# A minibinder against YybD

The starting design is a 75-residue minibinder that lays its second strand alongside a strand of the target, the UPF0039 protein YybD from Smittium (possibly one domain of it). Structures and outcomes here come from computation, not measurement.

Target: MSDIRKSLKLILAKTQEELDQGAKVRSIVLTTEMGFDVASQIDEKDSISKYVLATITTPENKTIPIGSLRLYRYSPKVVKIGRVAVLKDYRSLGVGKEMMLFAEDFIWNYDEYAGVEEIGLNSVFEKQEFYKKLGYHTVGDMFLEENHPHIYMARHRPLHPY

Starting design: SREEQEAANRRVLARLDAKYAANPGAPTVPLRVILRRGGIERVYDFPRIKRTPAARAKLLAFLKNKQARGFRVTD

The predicted pose of the binder on its target:
Amino acid sequence: MSDIRKSLKLILAKTQEELDQGAKVRSIVLTTEMGFDVASQIDEKDSISKYVLATITTPENKTIPIGSLRLYRYSPKVVKIGRVAVLKDYRSLGVGKEMMLFAEDFIWNYDEYAGVEEIGLNSVFEKQEFYKKLGYHTVGDMFLEENHPHIYMARHRPLHPY
Amino acid sequence: SREEQEAANRRVLARLDAKYAANPGAPTVPLRVILRRGGIERVYDFPRIKRTPAARAKLLAFLKNKQARGFRVTD
């Protein structure tokens, strides 16, 4: 388990192959495992969204996609992180945290995100503690999305540099 | 070491300078920076770095921030 993290690679997906790899991970986790509708994984926001891809390299020198998430510029001041997924066999190894930290670096440091003041996400209700440990706080009340409880959580731009 | 980190940062800035030299007249250039900490690799694709001292300083500050958190630049 710990050896898997010795080869964790984080990228912002650029090629169609990288985008397809991330979509496959999200489909396995969000649709097959969690039961969200396949159609809900595709929307008009995909064309303007960016995707993080997490891969590992196995001892057999094979690259396997194991995690993904979406960055969506919701408004001039808000970027939403969504569709956060880590394959079941690779959970509790810090992959989700590493993906989130990497995604946040794009939002806080890339010029195209100048003016963004808030990162938001609709957390599955039972995942709140994961995001709270990353500095997110809840906003508003619980709501249902595809019959699953969710809650909006937000983080504001930290002081920079450091 | 501190010297190794500073040398790596100078190499990144040299790559930026070479991209500007290869693209005269371009207002920005893309730059890929790869950082590693232990077995974790982060690939940062900066799409448009301006040809200004401020943008150069911002890139250096970014590198120093990540190095302070244990990441090392990979050539």

Binder Glu41 and Val43 make backbone hydrogen bonds to target Leu8 and Leu10. Binder Ile40, Arg42 and Tyr44 face a target helix bearing Glu98, Phe102, Asp105 and Phe106, while the binder's second helix reaches target Asp105, Asn109 and Asp111. Every replacement below is in the binder, and each mutant is built on and compared with the best design so far.

## The pairing strand and its loops

What does E41R+R48F do, in the strand and the following loop?

Prediction: It is expected to reduce affinity. Arg41 keeps the backbone bonds but puts a positive charge beside target Lys9, and Phe48 gives up a salt bridge to target Glu112. Repulsion may contribute, though the two effects cannot be separated. The starting design stays.

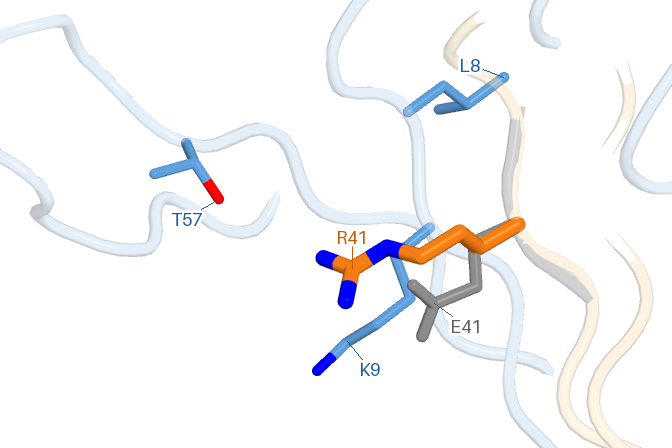
E41R near target Leu8 and Lys9, with the old side chain gray, the new one orange and target residues blue. Throughout, dashed lines are the polar contacts of just the one model drawn; the description keeps to bonds found in a majority of the models.

How does R42Y+P47E fare?

Prediction: The calculation favors it, making it the best design so far. Tyr42 trades salt bridges to target Glu98 and Asp105 for packing against Leu10, Glu98 and Phe102, plus a hydrogen bond to Glu98. A ring with a polar tip plausibly suits this partly oily patch. Glu47 leaves target Tyr110 and pairs with target Lys50, so it may share the credit.

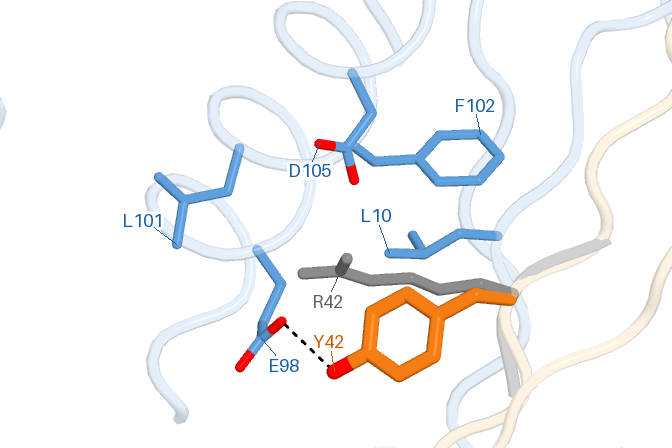
R42Y with target Leu10, Glu98 and Phe102.

What about E41S+D45N, both in the strand?

Prediction: This mutant ranks worse and is dropped. Ser41 keeps the same contacts, but Asn45 loses a backbone hydrogen bond to target Tyr110. Removing negative charges near target Lys9 and Lys14 may also matter.

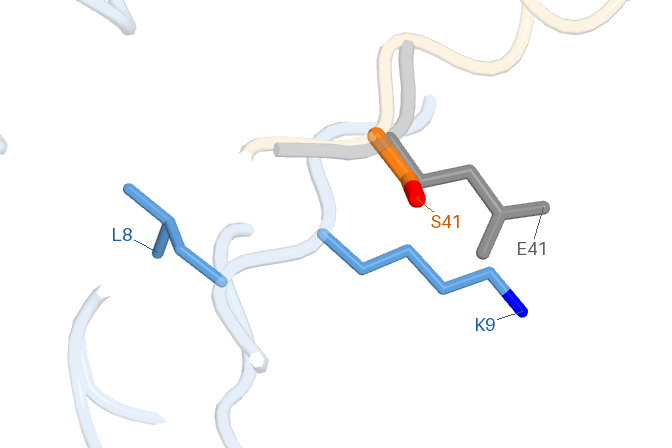
E41S beside target Leu8 and Lys9.

What happens with G38A+E47N, at either end of the strand?

Prediction: Affinity is expected to be far lower, with no reliable binding arrangement, so neither replacement stays. Gly38 only grazed the target, but its turn may need glycine's backbone freedom. Asn47 also removes the charge that paired with target Lys50.

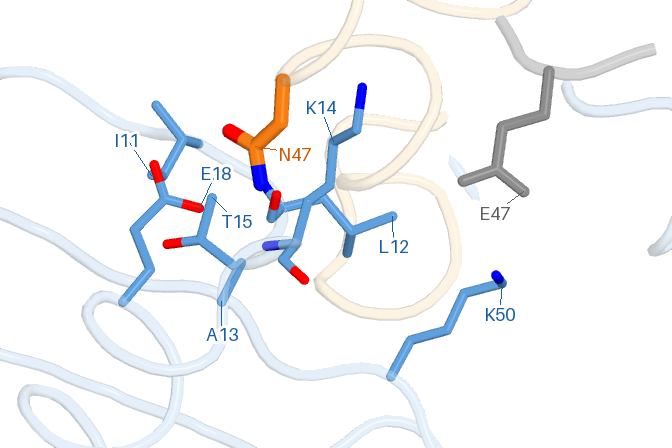
E47N overlaid on the earlier design's pose, near target Lys14, Glu18 and Lys50.

What is the effect of F46K+R48Q?

Prediction: The pair is expected to hurt and is set aside. Lys46 still lies against target Tyr110, but a flexible, charged chain is probably a poorer partner than a ring. Position 48 has little contact before or after. Binder Glu47 also loses its salt bridge.

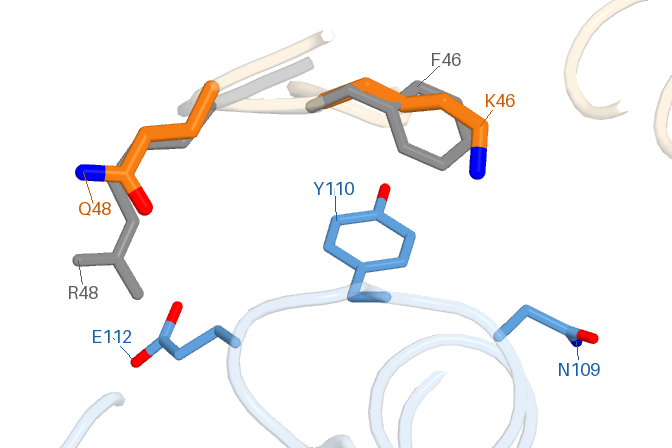
F46K+R48Q near target Asn109, Tyr110 and Glu112.

## The second helix and nearby positions

How does Y44F+K66M compare, spanning strand and helix?

Prediction: It is expected to enhance affinity and becomes the best design so far. Phe44 loses a hydrogen bond to target Asp105 but still packs against Phe102, Asp105 and Phe106. Met66 exchanges a salt bridge to that aspartate for packing, and binder Phe46 now reaches target Phe106 and Asn109. Nonpolar fit may matter more here than the lost polar bonds.

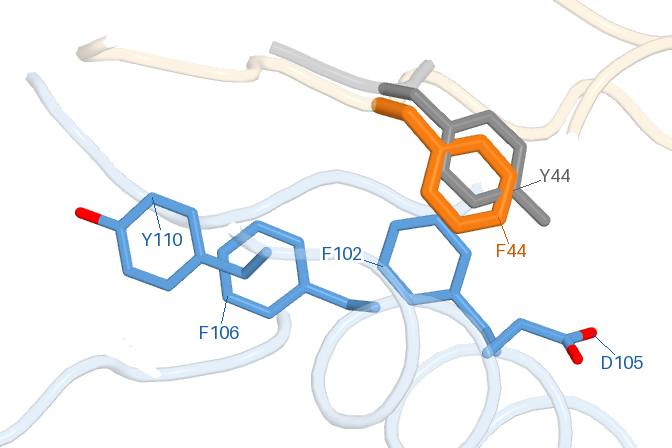
Y44F among target Phe102, Asp105, Phe106 and Tyr110.

What comes of A68D+D75N, in the helix and at the chain's end?

Prediction: The ranking is about the same, and the pair is not adopted. Neither position touches the target consistently, before or after, and contacts shifting elsewhere have little net effect.

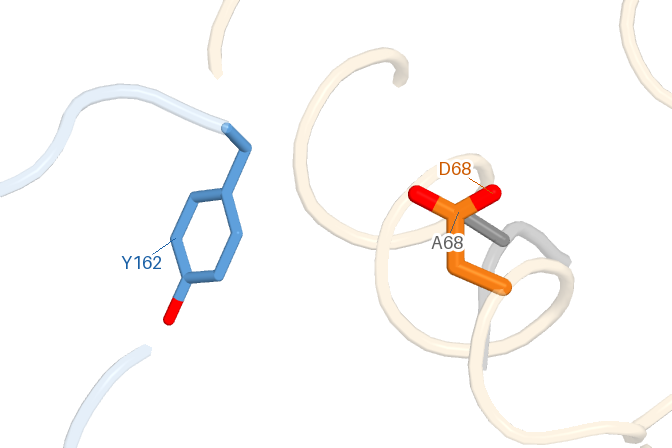
A68D with target Tyr162.

And R48T+A68T?

Prediction: Expected affinity hardly changes, so the best design so far stands. Thr48 replaces the salt bridge to target Glu112 with a hydrogen bond and keeps the packing, suggesting that a positive charge is optional here. Thr68 makes no lasting contact.

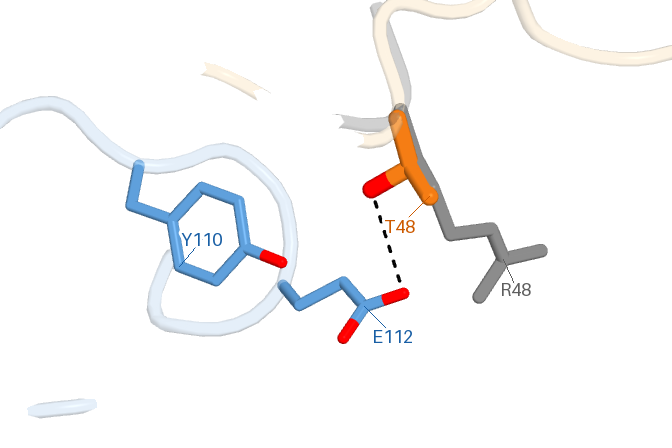
R48T beside target Tyr110 and Glu112.

What does K50P+F71Y+T74I do in the binder's loops?

Prediction: It ranks better, and all three replacements are carried forward. Pro50 rests against target Asp111, which the lysine only brushed, and may stiffen its loop. Tyr71 just reaches target Asp105, while Ile74 has no regular contact. These small differences do not clearly explain the gain.

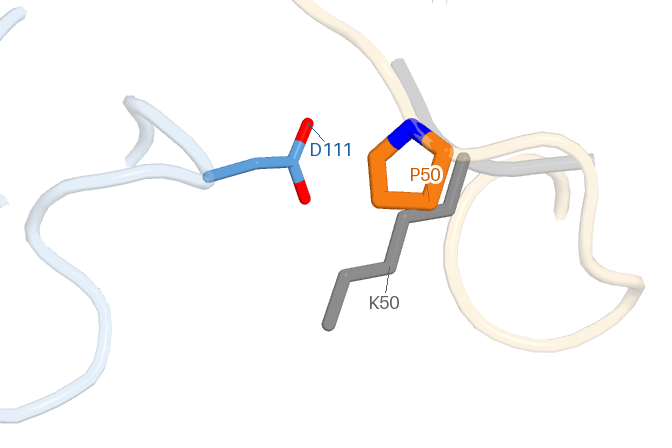
K50P next to target Asp111.

## Along the strand and its neighbors

Where does Y42W+N65L land?

Prediction: The calculation strongly disfavors it, leaving no dependable pose, and it is discarded. Tryptophan may be too bulky for the tyrosine's place among target Leu10, Glu98 and Phe102, and it lacks the hydroxyl. Asn65, in the binder's helix, only skimmed target Tyr162, but its replacement could also contribute.

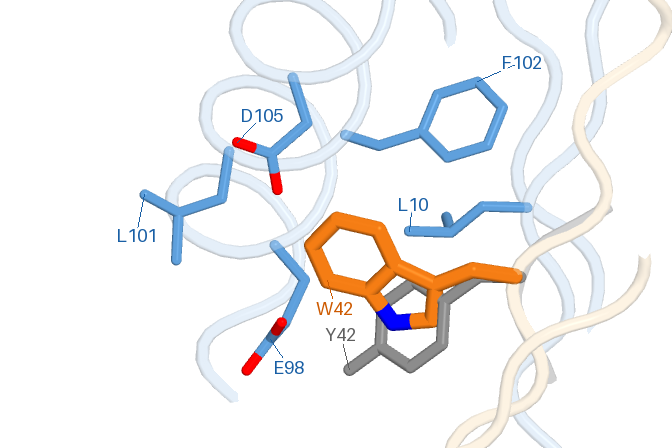
Y42W with target Leu10, Glu98 and Phe102.

How does E41L+E47D+R48E turn out?

Prediction: It ranks about level and is not kept. Leu41 preserves the backbone bonds and the packing on target Lys9. Asp47 trades packing on target Tyr110 for a salt bridge to target Lys14, perhaps offsetting Glu48, which now meets a like charge in target Glu112.

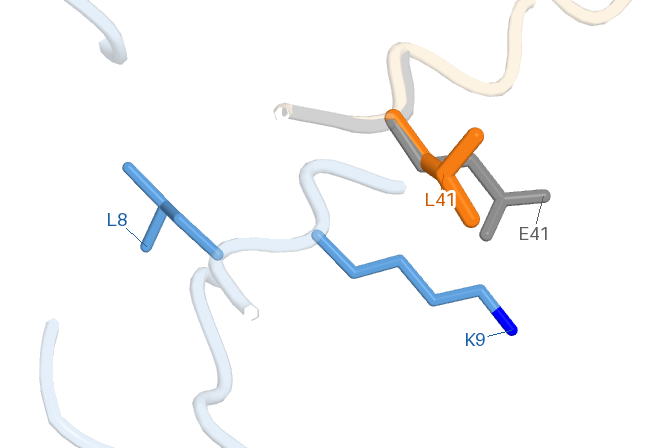
E41L beside target Leu8 and Lys9.

What follows from R37P+I40Q+F46Q, across both strands?

Prediction: Predicted affinity is much lower, the placement becomes uncertain, and the mutant is dropped. Pro37 cannot make arginine's salt bridge to target Glu98. Polar glutamines replace Ile40, which packed against target Arg5, Leu8 and Glu98, and Phe46, which packed against target Phe106, Asn109 and Tyr110. Any of these could be responsible.

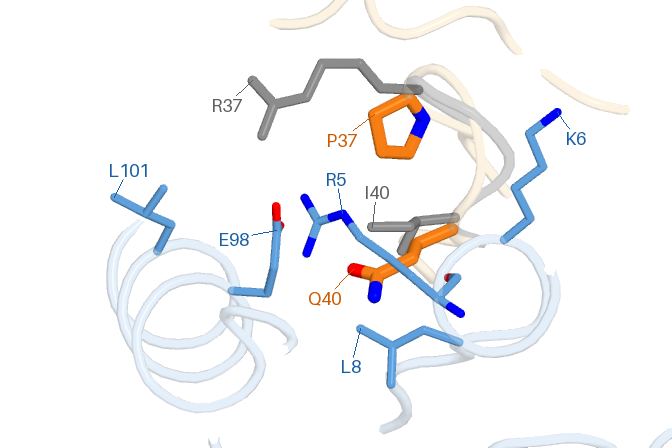
R37P+I40Q overlaid on the earlier design's pose, near target Arg5, Leu8 and Glu98.

What about I40R+F44M+R69K?

Prediction: It ranks far worse, without a trustworthy pose, and is not pursued. Arg40 would bring a positive charge toward target Arg5, and Met44 removes the ring lying against target Phe102 and Phe106. Lys69 keeps the charge that paired with target Asp105, so it seems the mildest change.

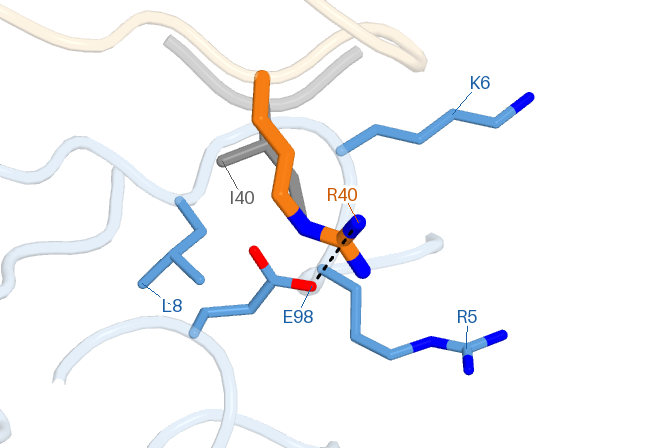
I40R near target Arg5, Leu8 and Glu98.

How does Y42G+V43M+I49N perform?

Prediction: It is expected to hurt greatly and is left behind. Gly42 scarcely reaches target Leu10 and Phe102 and loses the hydrogen bond to Glu98. Met43 keeps its packing and adds a backbone bond to target Leu12, while Asn49 loses only a faint contact. The missing ring is the likeliest cause.

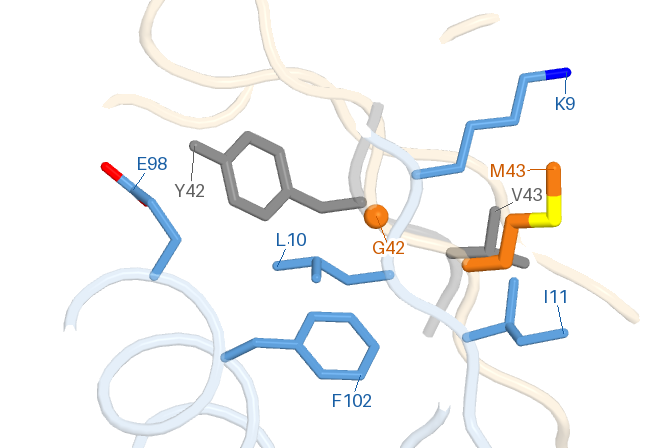
Y42G+V43M with target Lys9, Leu10, Ile11, Glu98 and Phe102.

What is the result of I40T+E41P, early in the strand?

Prediction: Affinity is expected to fall sharply, with no convincing pose, so the pair is rejected. Proline lacks the backbone NH that position 41 uses in pairing with target Leu8 and Leu10, which probably disrupts the joined strands. Thr40 also offers less nonpolar surface than isoleucine.

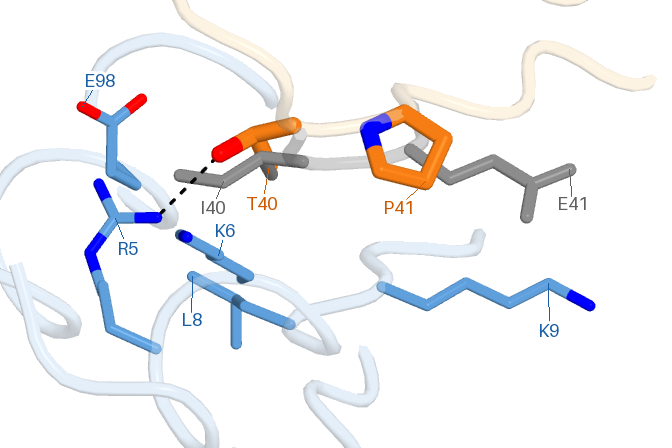
I40T+E41P near target Arg5, Leu8, Lys9 and Glu98.

What does E41Q+D45H+P50Q do?

Prediction: It is disfavored by the calculation and not retained. Gln41 and His45 still pack against target Lys9 and Lys14, but without negative charges. Gln50 loosens the contact with target Asp111, and binder Arg48 stops packing on target Glu112. Several small losses may add up.

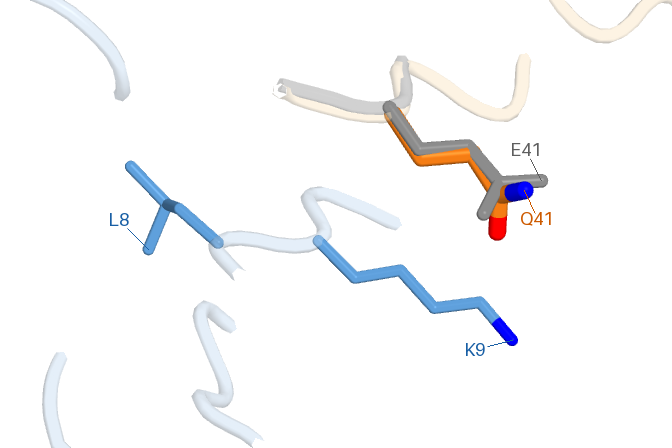
E41Q beside target Leu8 and Lys9.

## The whole interface

The overall best design carries R42Y+Y44F+P47E+K50P+K66M+F71Y+T74I. It ranks far better than the start, and its interface is predicted with confidence.

Final design: SREEQEAANRRVLARLDAKYAANPGAPTVPLRVILRRGGIEYVFDFERIPRTPAARAKLLAFLKNMQARGYRVID

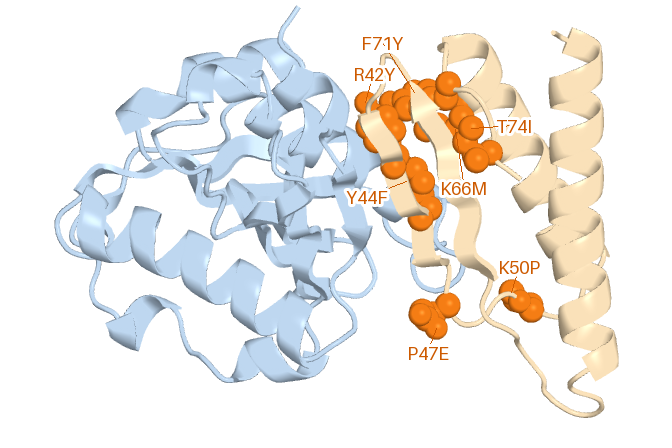
The final complex, with the target pale blue, the binder pale orange and side chains that differ from the start as orange spheres.

What does this target want from a binder?

The predictions favor a strand that pairs with target Leu8 and Leu10 through the backbone of binder positions 41 and 43. Along it, they favor nonpolar Ile40 against target Leu8, Tyr42 against Leu10, Glu98 and Phe102, and phenylalanines at 44 and 46 covering Phe102, Phe106 and Tyr110.

Around this core, the best-ranked design has binder Arg37 paired with target Glu98, Met66 and Arg69 at target Asp105, and Pro50 and Lys58 at target Asp111. The calculations lean toward keeping Gly38 and acidic residues at 45 and 47. Glutamate or leucine serves at 41, and positions 48 and 68 appear tolerant.

They disfavor mutants with proline at 37 or 41, polar or charged residues at 40 or 46, glycine or tryptophan at 42, or no ring at 44. Since replacements always came in groups, each single-position preference remains an inference.